An exposed phenylalanine, on a helix lined with acidic residues, marked the binding site on the target, a polymerase nucleotidyl transferase domain-containing protein from Gammaproteobacteria. The binder was a nanobody. All structures and outcomes here were predicted by computation, and none was measured in an experiment.

Target sequence: MSPTDAIRGKEGEVRRLIEAYGFIEPRLFGSAARGDDHEGSDLDLLATIPPALIGKISLFDIAELEDELQAMVGVPVDFHVCNNMPEHLRQSIEREMVTL

Starting nanobody: QVQLVESGGGLVQPGGSLRLSCAASGFSSDSYGNSLMGWFRQAPGQGLEAVAAIRLSSGRTYYADSVKGRFTISRDNSKNTLYLQMNSLRAEDTAVYYCAARLRVGSGPLYYSEYWGQGTLVTVSS

The predicted pose of the binder on its target:
């Protein structure tokens, strides 16, 4: 099952779970966003920690959310936080990303 | 009773290496499926920063961007010990380093208990 197939029809549930952890602006990027994903590809997701929660959301929370997302969609999930990304990488992702 | 005890901190010059250890007791990693262990640090006058984490069931690792490529988290299942290998140390890595665990204590995604060690000081200075 490709990441595109796995998330189809679940976009709202994925968004709500990400937001329940306090993140904002959840997005797809990578091969699923470009439309060139296949079986074995990861589902690449990205979100932002809002200013009020900086310092309150940790790597433990990120790891837990990633595990719940994988259980929900049934394919490997790679969840990223954009707050600390290098600017050139952020710009590259923003050109291809799809809002959830 | 869960206990975490850090060791291995000390004074090191910039560019040097240290390995921190965290001896864990009072739990079995096989009993805590989705549990996490990790390292946090607090520099003088700063907030607490998550440095690295590892999922006990799968071994998947997570790193702060500030330490990627320089630090490696690992675990020795036979000794119930968590490690942080710190290479290419910089002055900004100076902090008290804490071992932490987030253990799942019930059914459901939000049922966790967190445990913390007392900390070990790492000073990176000429």
């Amino acid at each position: 099952m490709s990441p595109t197939d796995a998330i189809r029809g679940k976009e709202g549930e994925v968004r709500r779970l990400i937001e329940a952890y306090g993140f904002i602006e959840p997005r797809l990027f990578g091969s699923a966003a470009r439309g060139d994903d296949h079986e074995g590809s990861d589902l690449d997701l990205l979100a932002t920690i809002p200013p009020a929660l900086i310092g309150k959301i940790s790597l433990f929370d990120i790891a837990e959310l990633e595990d719940e997302l994988q259980a929900m969609v049934g394919v490997p999930v790679d969840f990223h936080v954009c707050n600390n990304m290098p600017e050139h990488l952020r710009q590259s992702i923003e050109r291809e990303m799809v809002t959830l | 009773q869960v206990q975490l005890v850090e060791s291995g901190g000390g004074l090191v010059q910039p560019g040097g290496s240290l390995r921190l250890s965290c001896a864990a007791s009072g739990f079995s990693s096989d009993s805590y499926g989705n549990s996490l262990m990790g390292w946090f640090r607090q520099a003088p006058g700063q907030g607490l920063e998550a440095v690295a984490a590892i999922r006990l069931s799968s071994g998947r690792t997570y790193y702060a961007d500030s330490v990627k490529g320089r630090f490696t988290i690992s675990r020795d299942n036979s000794k119930n010990t968590l490690y942080l290998q710190m290479n290419s140390l910089r002055a900004e890595d100076t902090a008290v380093y804490y071992c932490a665990a987030r253990l799942r204590v019930g059914s459901g995604p939000l049922y966790y208990s967190e445990y913390w060690g007392q900390g070990t000081l790492v000073t990176v200075s000429s």

Residues are numbered sequentially along each chain, not by an antibody scheme.

## Step 1: R102K

R102K, in CDR3, was inferior to the start by the score. The arginine had rested against target F60 and formed a salt bridge with target D61, whereas the lysine variant could not be placed reliably. Since the charge was preserved, arginine's reach or flat guanidinium group probably mattered.

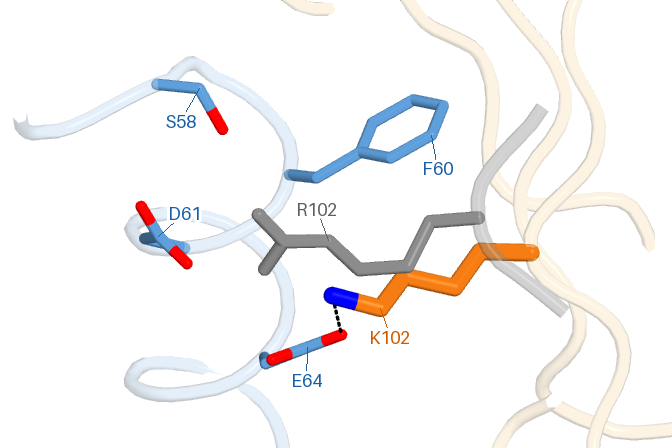
R102K near target S58, F60, D61 and E64, with the old side chain gray, the new one orange and target residues blue. Throughout, dashed lines are the polar contacts of just the one model drawn; the description keeps to bonds found in a majority of the models.

## Step 2: L36F+A100L

L36F+A100L, in CDR1 and CDR3, also scored as inferior to the start. Both original residues had touched target F60, and binder L36 reached target A63 too. No dependable complex emerged, perhaps because the larger side chains crowded the phenylalanine, though neither change was tried alone.

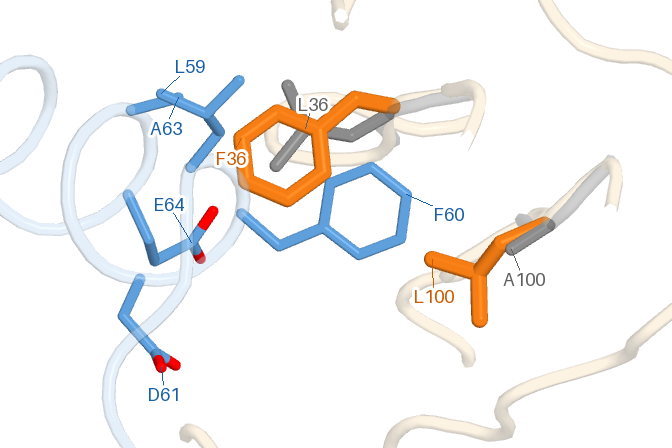
L36F+A100L overlaid on the earlier pose, with target L59, F60, D61, A63 and E64.

## Step 3: R55M+P109N

By the score, R55M+P109N was inferior to the start. In CDR2, R55 had hydrogen-bonded to the target's A63 backbone, paired with its E64 and lain against its D67. P109 in CDR3 had only grazed target Y21 and E68. The variant's placement was uncertain. Losing the arginine was a plausible cause, but could not be separated from losing the proline.

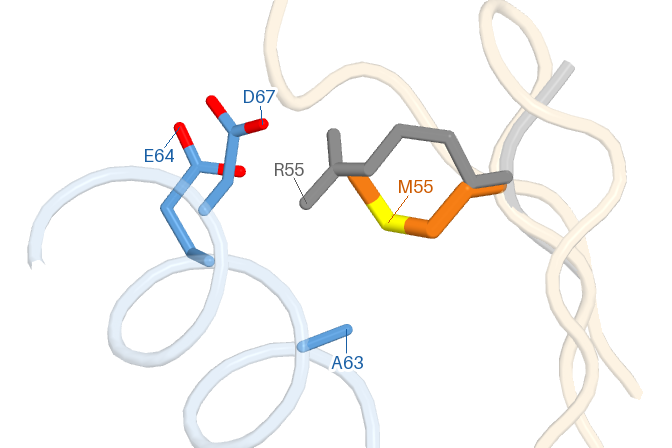
R55M overlaid on the earlier pose, with target A63, E64 and D67.

## Step 4: L110G

L110G, in CDR3, was far superior by the score and became the running best. Neither residue made lasting contact with the target. Elsewhere, binder R55 switched its salt bridge from target E64 to D67, while E64 gained a salt bridge from binder R102 and packing from binder R104. Glycine may have let the loop settle with its arginines better placed.

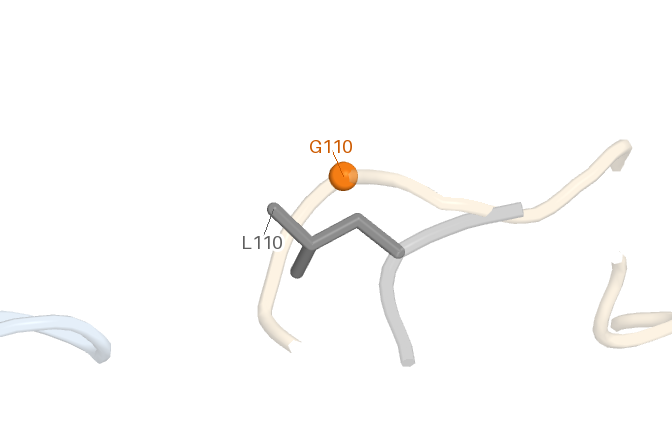
L110G, with no target residue near enough to draw.

## Step 5: V105L

Adding V105L in CDR3 gave a design superior by the score, and it was carried forward. Neither valine nor leucine engaged the target steadily, so the contacts did not explain the gain.

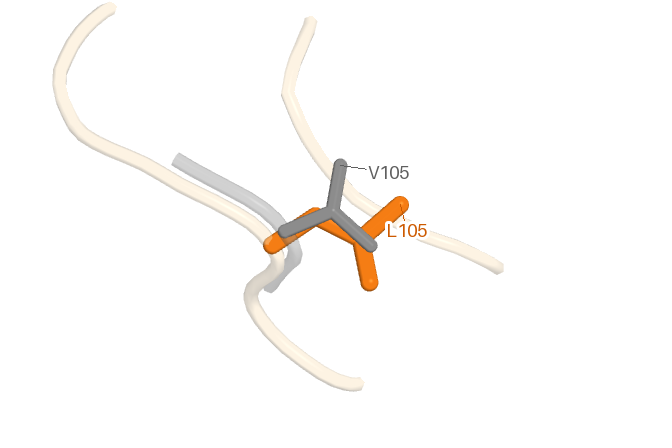
V105L, with no target residue within drawing range.

## Step 6: R60Y

The CDR2 change R60Y was far inferior to the running best by the score. Binder R60 had formed salt bridges with target E66 and D78, while tyrosine merely brushed E66. A hydrogen bond from binder N34 to target D67 also disappeared. A neutral ring apparently could not replace a positive charge between these carboxylates.

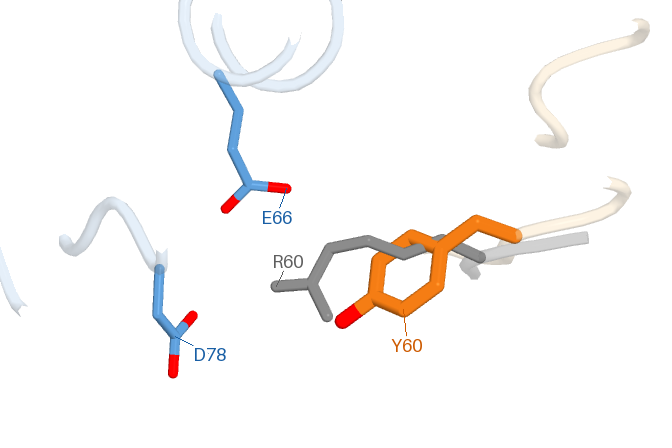
R60Y beside target E66 and D78.

## Step 7: P109L

P109L scored as far inferior. In the running best, this CDR3 proline sat against target A20 and Y21, but leucine lay against target E68 instead. Binder R104 lost its packing on target E64 and its salt bridge to E68, although binder L36 gained contact with E64. Proline's rigid ring may have held the loop in shape.

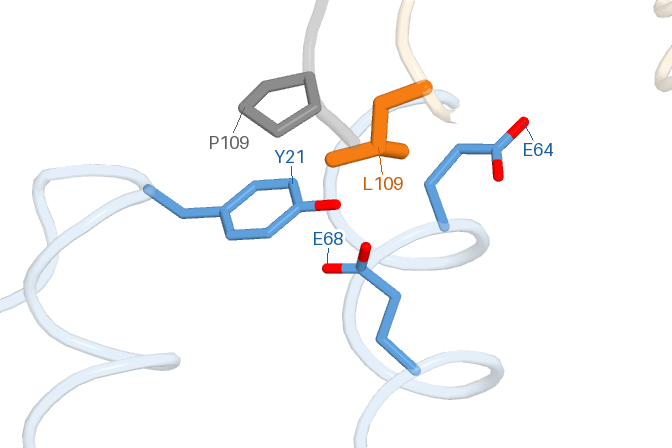
P109L with target Y21, E64 and E68, the old binder overlaid on the new pose.

## Step 8: R60N

With R60N, the design was far inferior by the score. The short, neutral asparagine lost the bridges to target E66 and D78 and found no steady partner. Polar links from binder N34, Y62 and R104 went too. Like the tyrosine variant, this suggested a need for a long, positive side chain here.

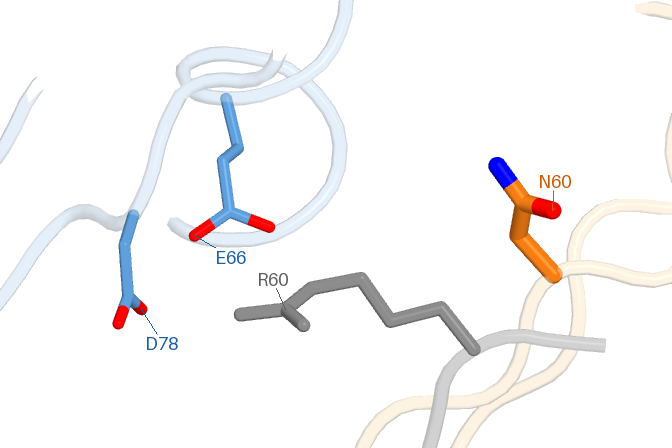
R60N beside target E66 and D78.

## Step 9: R55Y

The score rated R55Y far inferior to the running best. The arginine had bridged to target E66 and D67 and hydrogen-bonded to the target's A63 backbone. With tyrosine, no trustworthy arrangement of the complex was found. A stiff, uncharged ring probably could not serve both the backbone and the acids.

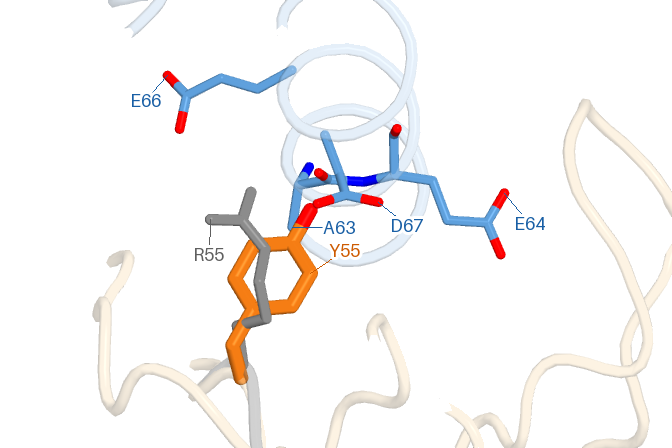
R55Y overlaid on the earlier pose, with target A63, E64, E66 and D67.

## Step 10: G108Y

G108Y, in CDR3, was inferior by the score. The glycine backbone had hydrogen-bonded to target E68, whereas tyrosine kept no regular contact. Salt bridges from binder R102 to target E64 and from binder R104 to target E68 were also lost. The loop may have relied on a conformation that suited glycine.

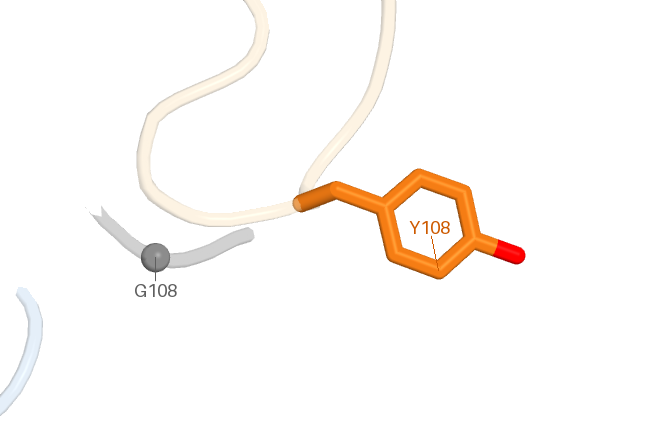
G108Y, the old binder overlaid on the new pose, with no target residue close enough to show.

## Step 11: G38I+R55Y

Together, G38I+R55Y proved far inferior by the score. G38 in CDR1 had only skimmed target F60, while binder R55 had held target A63, E66 and D67. The variant had no reliable placement. R55Y alone had done the same, so the isoleucine's effect remained unknown.

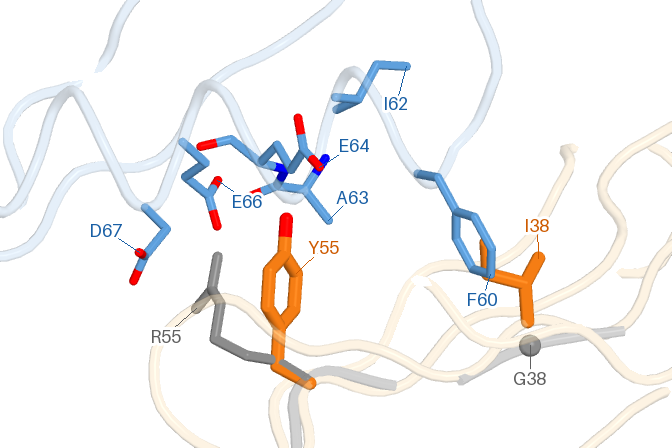
G38I+R55Y overlaid on the earlier pose, with target F60, I62, A63, E64, E66 and D67.

## Step 12: S35Y+S107M

S35Y+S107M was superior by the score, and both changes joined the running best. Position 35 in CDR1 had no stable target contact before or after. In CDR3, methionine lay against target E68, which serine had scarcely reached. Binder R104 gained a salt bridge to target D67 and lost one to E64, and binder N34 lost its hydrogen bond to D67. The longer methionine may have helped through packing, but neither change was tested separately.

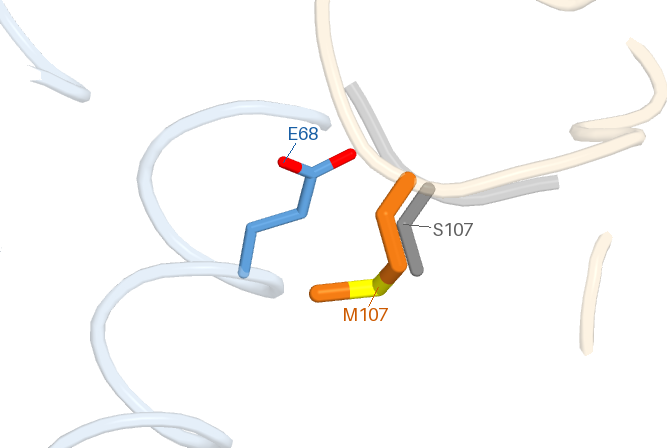
S107M beside target E68.

## Step 13: R104N

Against the new running best, R104N in CDR3 was far inferior by the score. Asparagine still touched target E64 and added a hydrogen bond to it, but the salt bridge to target D67 was gone. Binder M107 and G108 also let go of target E68. A neutral hydrogen bond seemed a poor exchange for the charge pair.

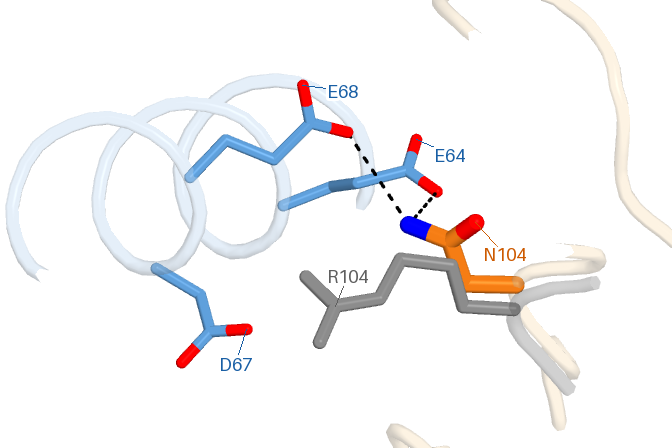
R104N near target E64, D67 and E68.

## Step 14: G106L

G106L came out about level by the score and was not kept. Glycine and leucine alike made only glancing contact with target E68, suggesting that this CDR3 position had room for bulk but little use for it.

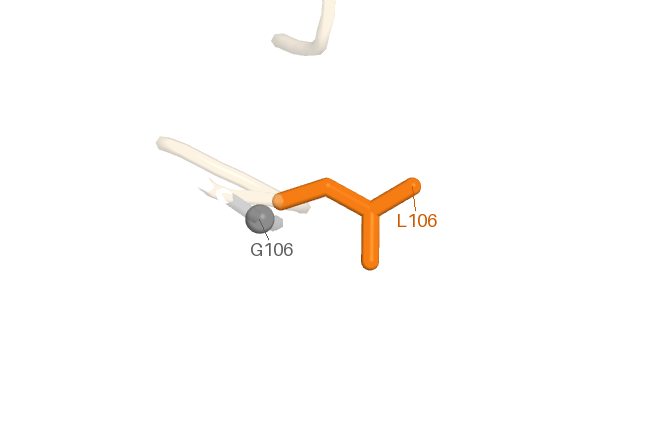
G106L, with no target residue near enough to draw.

## Step 15: R104L

R104L left the design far inferior by the score. Leucine preserved the packing against target E64, and binder Y62 gained contact with target I62, but the bridge to target D67 was again missing. Both replacements at binder position 104 kept the packing and removed the charge, which pointed to charge as the important feature.

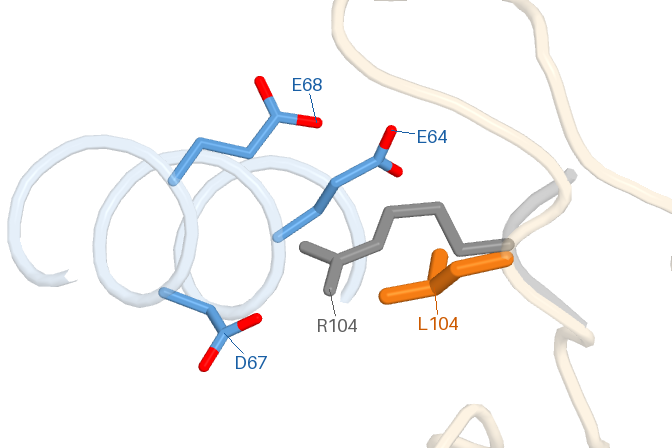
R104L near target E64, D67 and E68.

## Step 16: Y62R

By the score, Y62R in CDR2 was inferior. The tyrosine had covered target L59, A63 and E66 and hydrogen-bonded to E66. Arginine made salt bridges to target E66 and D67 but left L59. Binder R55 lost its bond to the target's A63 backbone and paired with target E64, while binder R60 traded target D78 for a hydrogen bond to Q70. Extra charge apparently did not offset the lost ring and the disturbed neighbours.

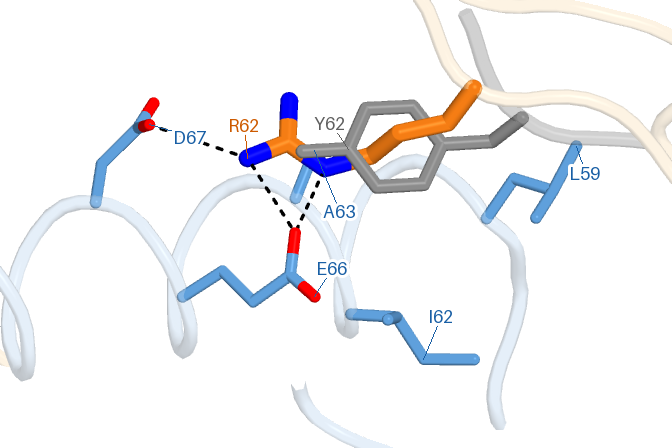
Y62R among target L59, I62, A63, E66 and D67.

## Step 17: A53L

A53L, in CDR2, was far inferior by the score. Alanine had fitted against target F60, and leucine touched target L59 as well. Binder L36, R55 and R104 gained contacts with target E64, but R55 lost its hydrogen bond to target A63 and its packing on D67, and binder R60 lost target D78. The added bulk probably shifted the nanobody on the helix.

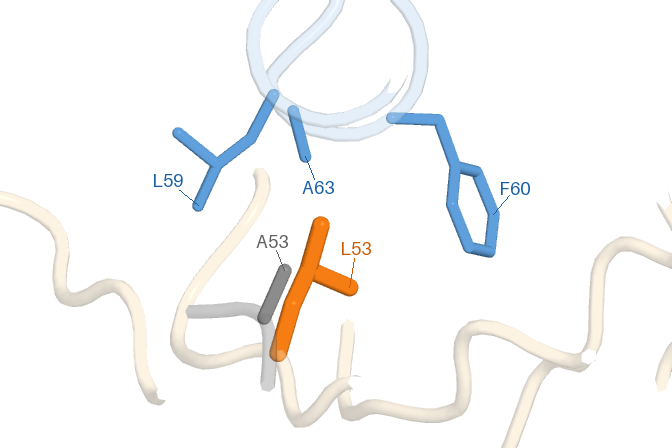
A53L beside target L59, F60 and A63.

## The final design and the target's preferences

The overall best was the design from step 12, carrying S35Y+V105L+S107M+L110G. It was far superior to the start by the score, and its interface was predicted with confidence.

Final sequence: QVQLVESGGGLVQPGGSLRLSCAASGFSSDSYGNYLMGWFRQAPGQGLEAVAAIRLSSGRTYYADSVKGRFTISRDNSKNTLYLQMNSLRAEDTAVYYCAARLRLGMGPGYYSEYWGQGTLVTVSS

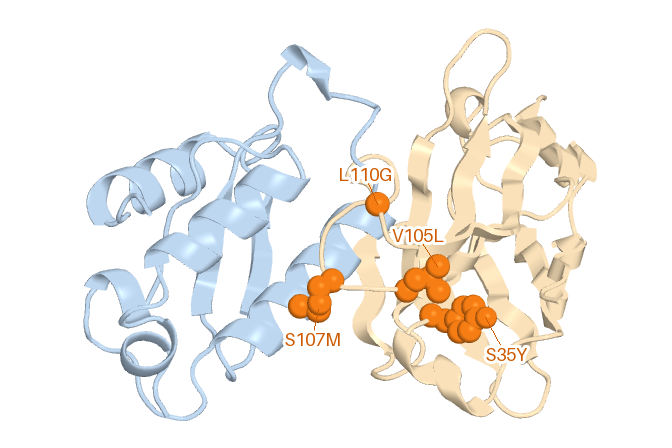
The final complex, with the target pale blue, the binder pale orange and side chains that differ from the start as orange spheres.

The predictions favored a close fit around target F60, supplied by binder L36, F40, A53, A100 and R102, with binder A50 and Y62 covering target L59. Alanine was preferred to leucine at binder position 53, and tyrosine to arginine at 62. Facing the target's acidic D61, E64, E66, D67 and D78, they favored arginine at binder positions 55, 60, 102 and 104, and even lysine fell short at 102.

In CDR3, they favored glycine at 108 beside target E68, proline at 109 against target A20 and Y21, and, away from direct contact, glycine at 110 and leucine at 105. Binder M107, resting on target E68, was favored in combination with binder Y35. The changes to avoid, by these predictions, were neutralizing the interface arginines, adding bulk around target F60, and putting large side chains at binder positions 108 and 109.